Student: The target is a putative restriction endonuclease domain-containing protein from Cyanophyceae. Its site combines a helix, strands and loops, with hydrophobic side chains among charged ones.

The target sequence is: MSVQLSPHKFTVDDYGKMAEIGVLKAGDRVELIRGEIIEMSPIGTRHAATVARLINLFINRLGNRAIAWPQNSIQLGNNSQPQPDVTLLQPRDDFYATQHPQPQDIFLLVEVADTTLEGDRTIKIPLYAEHHIPEVWLVNLPENCLQVYRQPTATGYQIISQFYPGDTLSLQTFPDITINVNQILGTPPGV

The starting design, a helical minibinder of 85 residues, is: MSKELLKRLMALIIKMQQVGGFTEKELKEIDRAIVFMLKEIDKMLRDGSDYSEKDMKMSEKILDKIEERLKKAAKEAGVDLPPLN

This is the structural model for those sequences.
């Protein structure tokens, strides 16, 4: 018996054909996770602001050392095509015009989460570890903190760290880039 | 194949995941319908062909049955079911 409630396990190839023929319209916020087509929650203004801060930060600090990939698909094996909020990719002349980014292309993957998305997080982080994404950030807006996952294994990430406003961290692939968590989280509401 | 039938199928699949309560037999029937429709997508991409009138009529009947069952399951679970595209 499948552990999923879906009547069918879709492949990335079939998902791509459905998109090509126009079944998956531009306004549909869906992704393919372990063979299931999943609706993504609507994005609130705090979530959108966080993505904007991350994109500005990464472009300003990295330039051509990475491609910032906002809210676009990556491919993980034959049955998963998630849309992370931000991904930092290895530079490539065609900017991935001919294929989706693969795990070996990814320096960093960032998910921005609110309270209603915690279930999706518990599915996606293990998926990313299984595919050896080297560093994953989960921006936890309700708890106003940054969770960082490193050293992927088949059973999960071996190093999990938590950072708060005022803390600093460096990117694993770019240790010369030091970031203050305030640059990601911004000013708390009500101040 | 008509894009409308494929869009309808996708909407049904997403809602089935939300509602639950389908038998193994019902899931197998839906899987067969999905496999059939995926084969037709592949044909349309290869040579631009579309569903025959017979295949469209059969697909519509299958989707009608699935939608009727989904509406019943949603009512039993107390889940609001917006219109399907």
């Amino acid at each position: 018996m499948s552990v999923q409630l879906s009547p069918h396990k879709f492949t990335v190839d079939d998902y791509g054909k459905m998109a090509e023929i126009g079944v998956l319209k531009a306004g549909d916020r869906v992704e393919l996770i372990r063979g299931e087509i999943i609706e993504m929650s609507p994005i609130g203004t705090r979530h959108a602001a966080t993505v904007a801060r991350l994109i500005n930060l990464f472009i300003n600090r990295l330039g051509n050392r990475a491609i910032a990939w906002p809210q676009n698909s990556i491919q993980l094996g034959n049955n998963s095509q998630p849309q992370p909020d931000v991904t930092l990719l290895q530079p490539r002349d065609d900017f991935y015009a001919t294929q989706h980014p693969q795990p070996q292309d990814i320096f960093l993957l960032v998910e921005v989460a609110d309270t209603t998305l915690e279930g999706d997080r518990t599915i996606k982080i293990p998926l990313y570890a299984e595919h050896h994404i080297p560093e994953v950030w989960l921006v936890n807006l309700p708890e106003n903190c940054l969770q960082v996952y490193r050293q992927p294994t088949a059973t999960g990430y071996q190093i999990i760290s938590q950072f708060y406003p005022g803390d600093t961290l460096s990117l694993q692939t770019f240790p010369d880039i030091t970031i203050n968590v305030n640059q990601i989280l911004g000013t708390p509401p009500g101040v | 194949m008509s894009k409308e039938l494929l869009k309808r199928l996708m909407a049904l699949i997403i809602k089935m995941q939300q509602v639950g309560g389908f038998t193994e037999k019902e899931l197998k029937e839906i899987d067969r319908a999905i496999v059939f429709m995926l084969k037709e997508i592949d044909k349309m991409l290869r040579d631009g062909s579309d569903y025959s009138e017979k295949d469209m009529k059969m697909s519509e009947k299958i989707l009608d049955k699935i939608e009727e069952r989904l509406k019943k399951a949603a009512k039993e679970a107390g889940v609001d079911l917006p219109p399907l595209n």

What kind of evidence do we have?

Tutor: Every structure and binding effect discussed here is a computed prediction, and none is a measurement.

Student: The first variant changes Lys3 to Leu and Met10 to Leu in binder helix 1. Lys3 hydrogen-bonds to the backbone of target Ile21, while Met10 lies against target Met18, Val23 and Ile37. What happens?

Tutor: The pair scores above the start and becomes the baseline. Leu3 rests on target Ile21 and Val23, and Leu10 adds Leu24 to methionine's partners. Leucine probably suits this hydrophobic patch, though neither substitution can be credited alone.

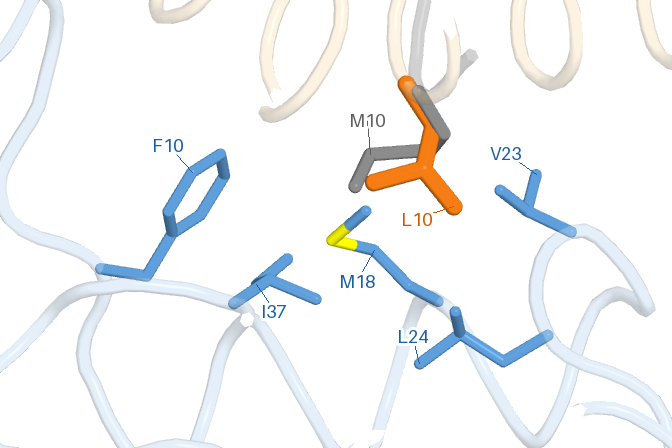
Met10 to Leu, with the old side chain gray, the new one orange, and target Phe10, Met18, Val23, Leu24 and Ile37 blue. The close-ups each come from a single predicted structure, whose polar contacts are dashed; the discussion ignores those that don't recur across predictions.

Student: In helix 2, Leu38 touches target His8, Phe10, Asp14 and Met18. What about Leu38 to Glu?

Tutor: Predicted affinity is far lower. Glu38 hydrogen-bonds to His8 but loses Met18 and brings its negative charge close to Asp14. Helix 1 also loses contacts with target Phe10 and Ile37. Repulsion and the burial of charge are likely costs.

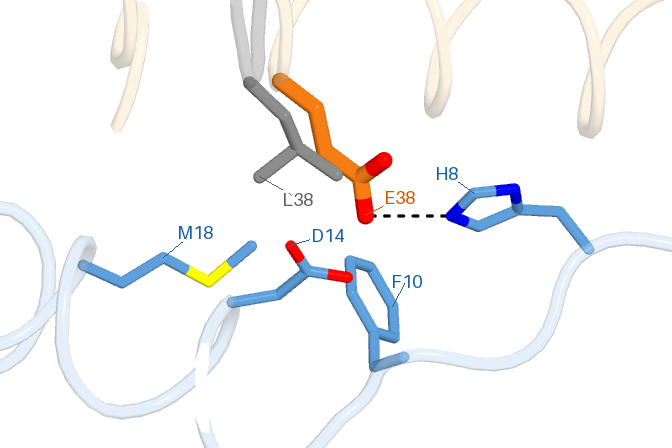
Leu38 to Glu beside target His8, Phe10, Asp14 and Met18.

Student: Suppose Leu38 to Phe comes with Glu24 to Lys, at a helix 2 position with no consistent target contact?

Tutor: That variant is far inferior by the score. Lys24 grazes target Leu5, Phe38 lacks leucine's contact with His8, and binder Met44 leaves target Ile21. The ring may fit poorly, but its effect cannot be separated from the lysine's.

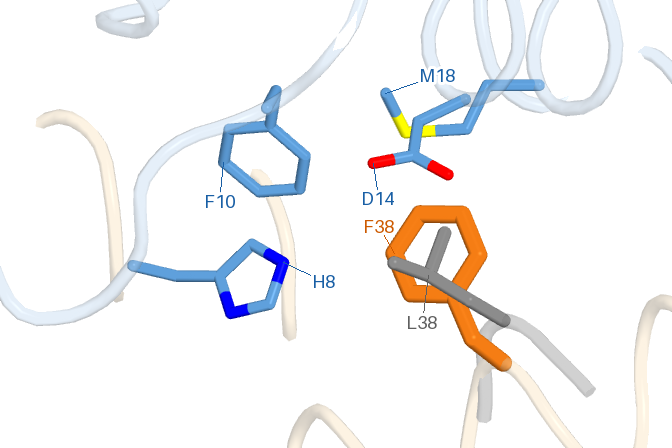
Leu38 to Phe among target His8, Phe10, Asp14 and Met18.

Student: Gln17 in helix 1 touches target Glu36 and hydrogen-bonds to the backbone of Ile37. How does Gln17 to Leu fare?

Tutor: It scores below the baseline. Leu17 meets target Pro7 instead, and binder Leu10, Ile13 and Ile14 lose contacts. Leucine's side chain cannot make the hydrogen bond, which may hold this helix against the target strand.

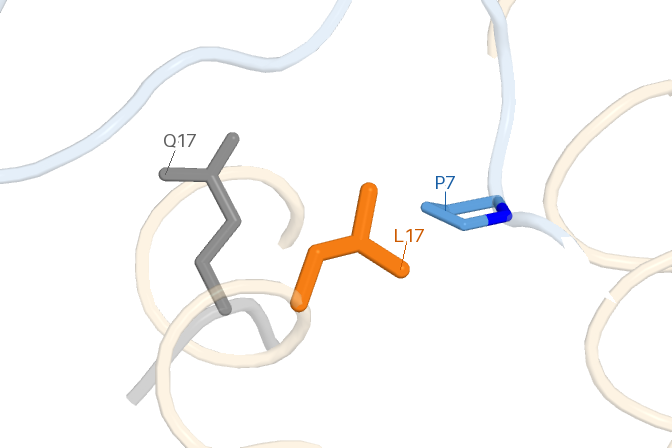
Gln17 to Leu near target Pro7, with the old binder laid onto the new pose.

Student: Leu45 in helix 2 lies against target Lys17, Glu20 and Ile21. What does Leu45 to Val do?

Tutor: It is computed to be unfavorable. Val45 keeps Lys17 and Glu20, but both it and binder Leu3 lose Ile21. The shorter side chain seems to cover less of the target helix.

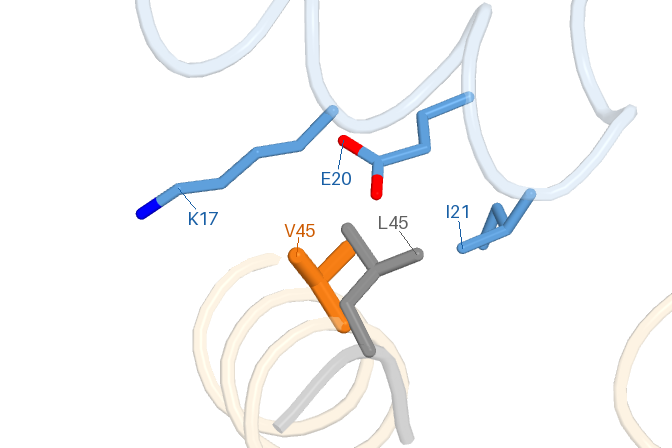
Leu45 to Val beside target Lys17, Glu20 and Ile21.

Student: Take Leu38 to Tyr, in the patch around target Phe10 and Met18, together with Ser59 to Phe in helix 3, where serine has no regular target partner.

Tutor: This is a much poorer predicted binder. It cannot be placed reliably on the target, so its contacts are unknown. Tyrosine may be too bulky for that patch, although Phe59 could also contribute.

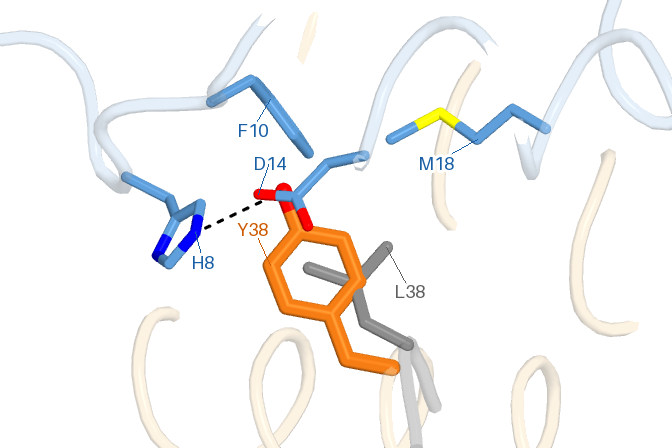
Leu38 to Tyr with target His8, Phe10, Asp14 and Met18.

Student: Binder Leu3 rests on target Ile21 and Val23. And Leu3 to Met?

Tutor: The score is about level, so leucine stays. Met3 keeps both partners and adds target Gly22, suggesting that either hydrophobic side chain serves here.

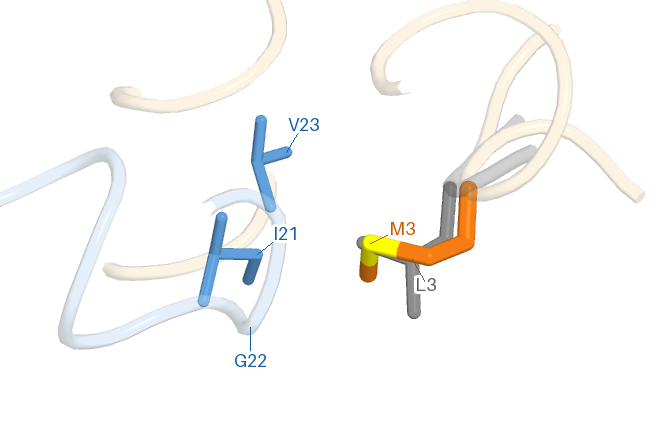
Leu3 to Met near target Ile21, Gly22 and Val23.

Student: Ile34 in helix 2 touches target Pro7, His8 and Phe10. What follows from Ile34 to Val?

Tutor: Predicted affinity is essentially unchanged, and the baseline keeps isoleucine. Val34 gives up Pro7 but retains His8 and Phe10, which may be the more important partners.

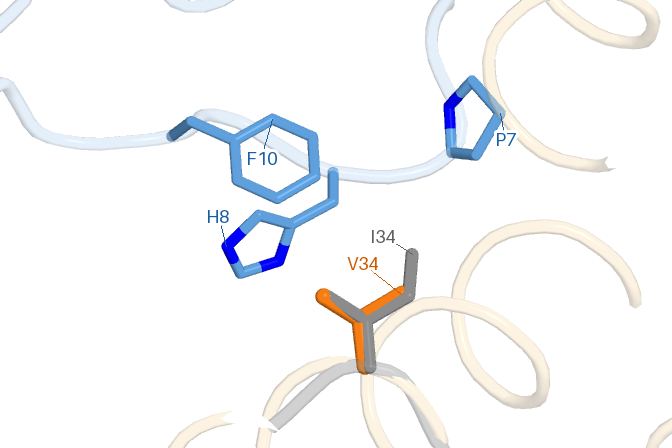
Ile34 to Val beside target Pro7, His8 and Phe10.

Student: Met58 in helix 3 makes no lasting contact with the target. What about Met58 to Lys?

Tutor: It scores about the same and is not carried forward. Lys58 also finds no steady partner, which probably explains the result, even though binder Leu27 loses target Leu5.

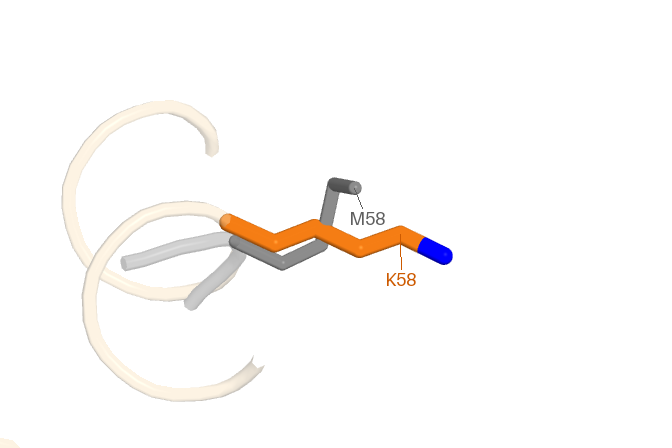
Met58 to Lys, with no target residue close enough to draw.

Student: Binder Lys7 touches target Val23 and sits near the like charge of Lys25, while binder Ile30 touches target Pro7. How do Lys7 to Phe and Ile30 to Leu do together?

Tutor: They are inferior to the baseline by the score. Phe7 only brushes Val23, and Leu30 has no stable contact. Lost packing may outweigh any relief of repulsion, but each substitution's share is unknown.

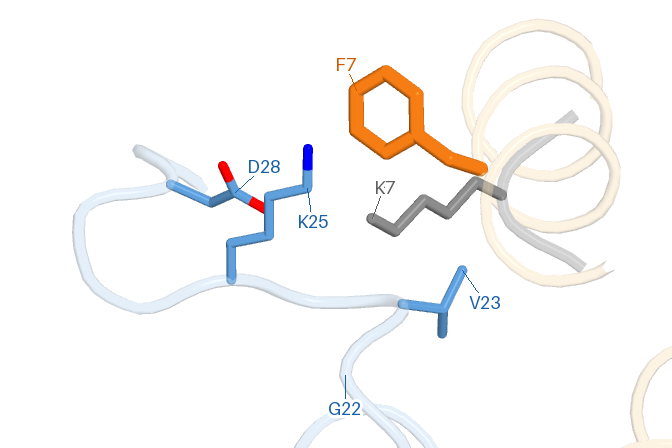
Lys7 to Phe near target Gly22, Val23, Lys25 and Asp28.

Student: Now Ile34 to His and Leu45 to Tyr. The isoleucine covers target Pro7, His8 and Phe10, and the leucine covers Lys17, Glu20 and Ile21.

Tutor: Predicted affinity is lower. His34 loses Pro7, while Tyr45 keeps leucine's partners. Helix 2 gains contacts elsewhere, but helix 1 loses some, including Gln17's hydrogen bond to target Ile37. Together the rings may shift how the binder sits.

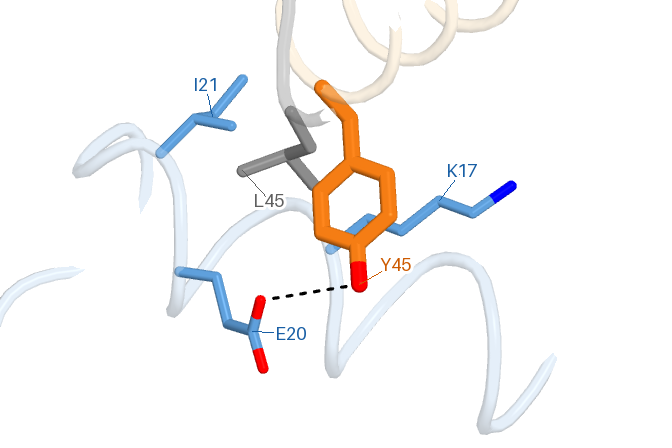
Leu45 to Tyr beside target Lys17, Glu20 and Ile21.

Student: Met16 in helix 1 only just reaches target Pro7. What does Met16 to Val give?

Tutor: A better predicted binder, which becomes the baseline. Val16 settles against Pro7, so its compact, branched side chain may fit the proline ring more snugly than flexible methionine does.

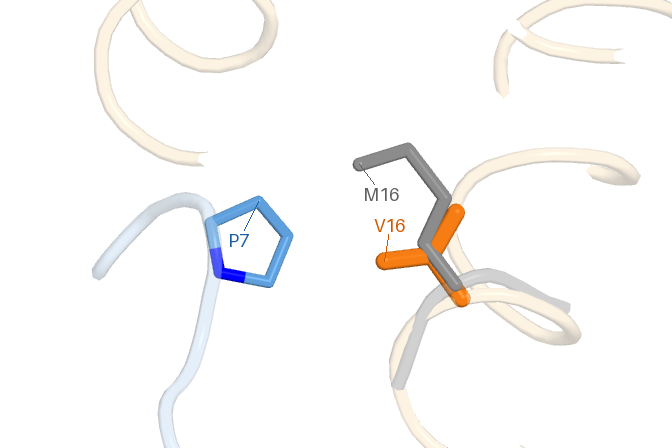
Met16 to Val next to target Pro7.

Student: In this baseline, binder Gln17 touches target Pro7 and Glu36 and still bonds to the Ile37 backbone. How does Gln17 to Leu behave here?

Tutor: It scores far below the baseline. No dependable binding arrangement emerges, so there are no new contacts to interpret. Both results with this substitution suggest that the hydrogen bond matters.

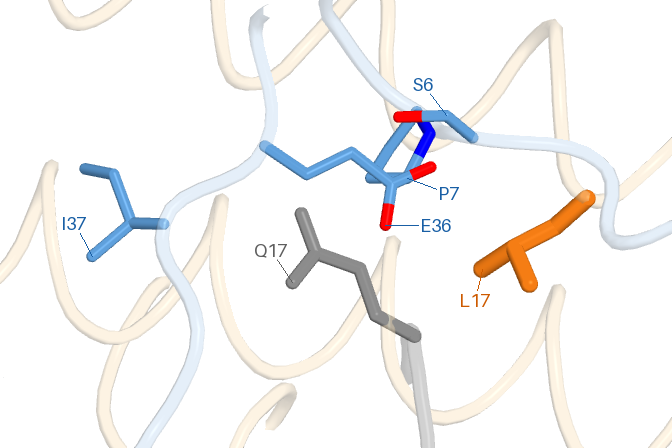
Gln17 to Leu, laid onto the earlier design's pose, with target Ser6, Pro7, Glu36 and Ile37.

Student: Leu6 in helix 1 lies against target Val23. What happens with Leu6 to Asp?

Tutor: It is computed to be favorable and joins the baseline. Asp6 still touches Val23, binder Met37 gains target Met18, and binder Leu45 loses target Ile21. These contacts do not clearly explain the gain.

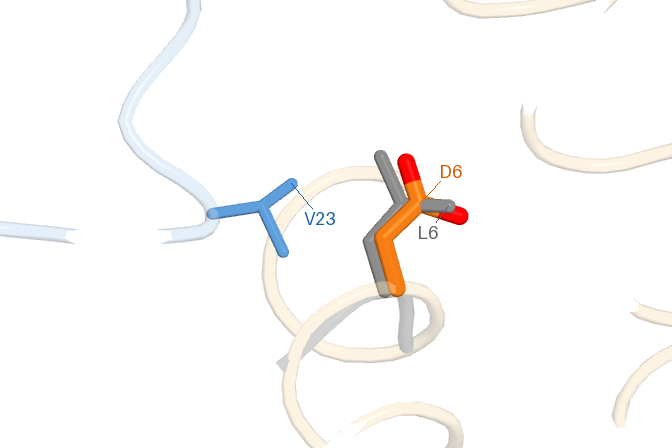
Leu6 to Asp beside target Val23.

Student: Binder Lys7 still touches target Val23, close to Lys25. What about Lys7 to Ala?

Tutor: The score hardly moves, and lysine stays. Ala7 just skims both residues. Binder Leu3 trades target Gly22 and Val23 for Ile21, which binder Leu45 also regains. Reduced repulsion and reduced packing may cancel.

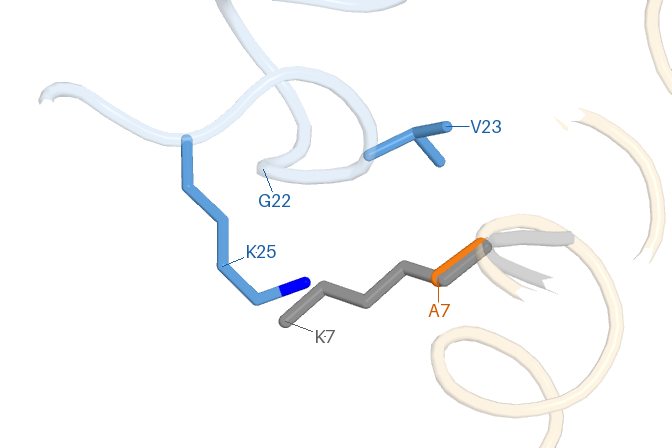
Lys7 to Ala near target Gly22, Val23 and Lys25.

Student: In helix 2, Leu27 touches target Pro7, and Leu38 still meets His8, Phe10, Asp14 and Met18. How do Leu27 to Ile and Leu38 to Arg fare?

Tutor: Predicted affinity is much lower. Ile27 touches target Ser6 and Pro7. Arg38 forms a salt bridge with Asp14 but abandons His8, Phe10 and Met18. The charge pair probably cannot replace that packing, though Ile27 may share the responsibility.

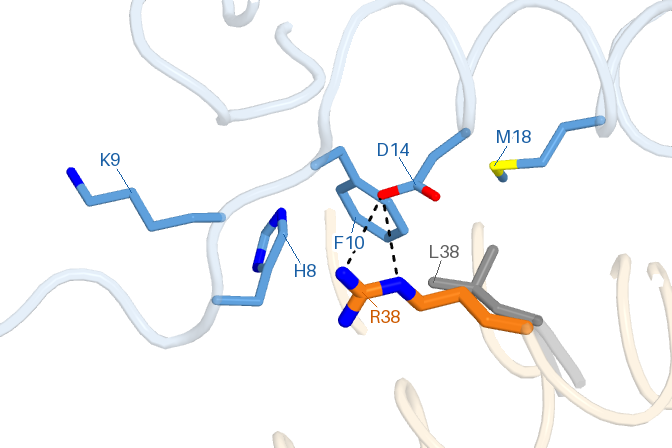
Leu38 to Arg among target His8, Lys9, Phe10, Asp14 and Met18.

Student: Which design is best overall?

Tutor: The one carrying Lys3 to Leu, Leu6 to Asp, Met10 to Leu and Met16 to Val. It scores far above the start, and its interface is predicted with confidence.

Its sequence is: MSLELDKRLLALIIKVQQVGGFTEKELKEIDRAIVFMLKEIDKMLRDGSDYSEKDMKMSEKILDKIEERLKKAAKEAGVDLPPLN

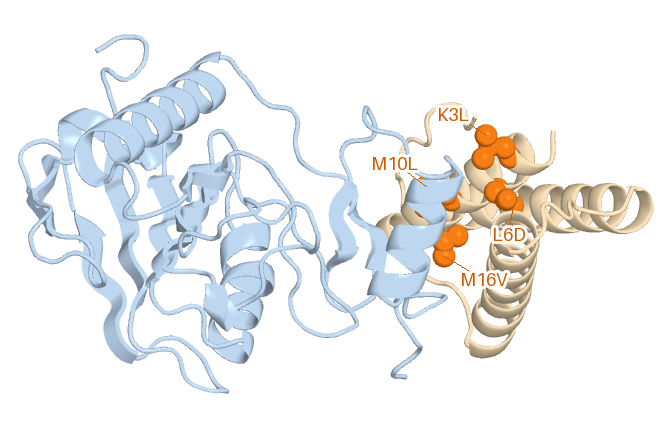
The final complex, with the target pale blue, the binder pale orange and the side chains that differ from the start as orange spheres.

Student: So what does this target want from a binder?

Tutor: The predictions favor a hydrophobic face on helices 1 and 2, supported by specific polar contacts. On helix 2, they favor Leu38 against target Phe10 and Met18, isoleucine or valine at 34, and leucine over valine at 45. Binder Asp31 bonds to target His8 and Asp42 pairs with target Lys17, though no variant tests either.

On helix 1, they favor Gln17 for its bond to the target Ile37 backbone, with Leu10 and leucine or methionine at 3 around target Val23. Val16 and Asp6 are also preferred, for less certain reasons, since Val16's contact with Pro7 is not evident in the final complex.

They argue against leucine at binder position 17, and against charged or aromatic residues at 38, although only glutamate is tested there alone. A new hydrogen bond or salt bridge at 38 does not appear to repay the loss of leucine's hydrophobic fit.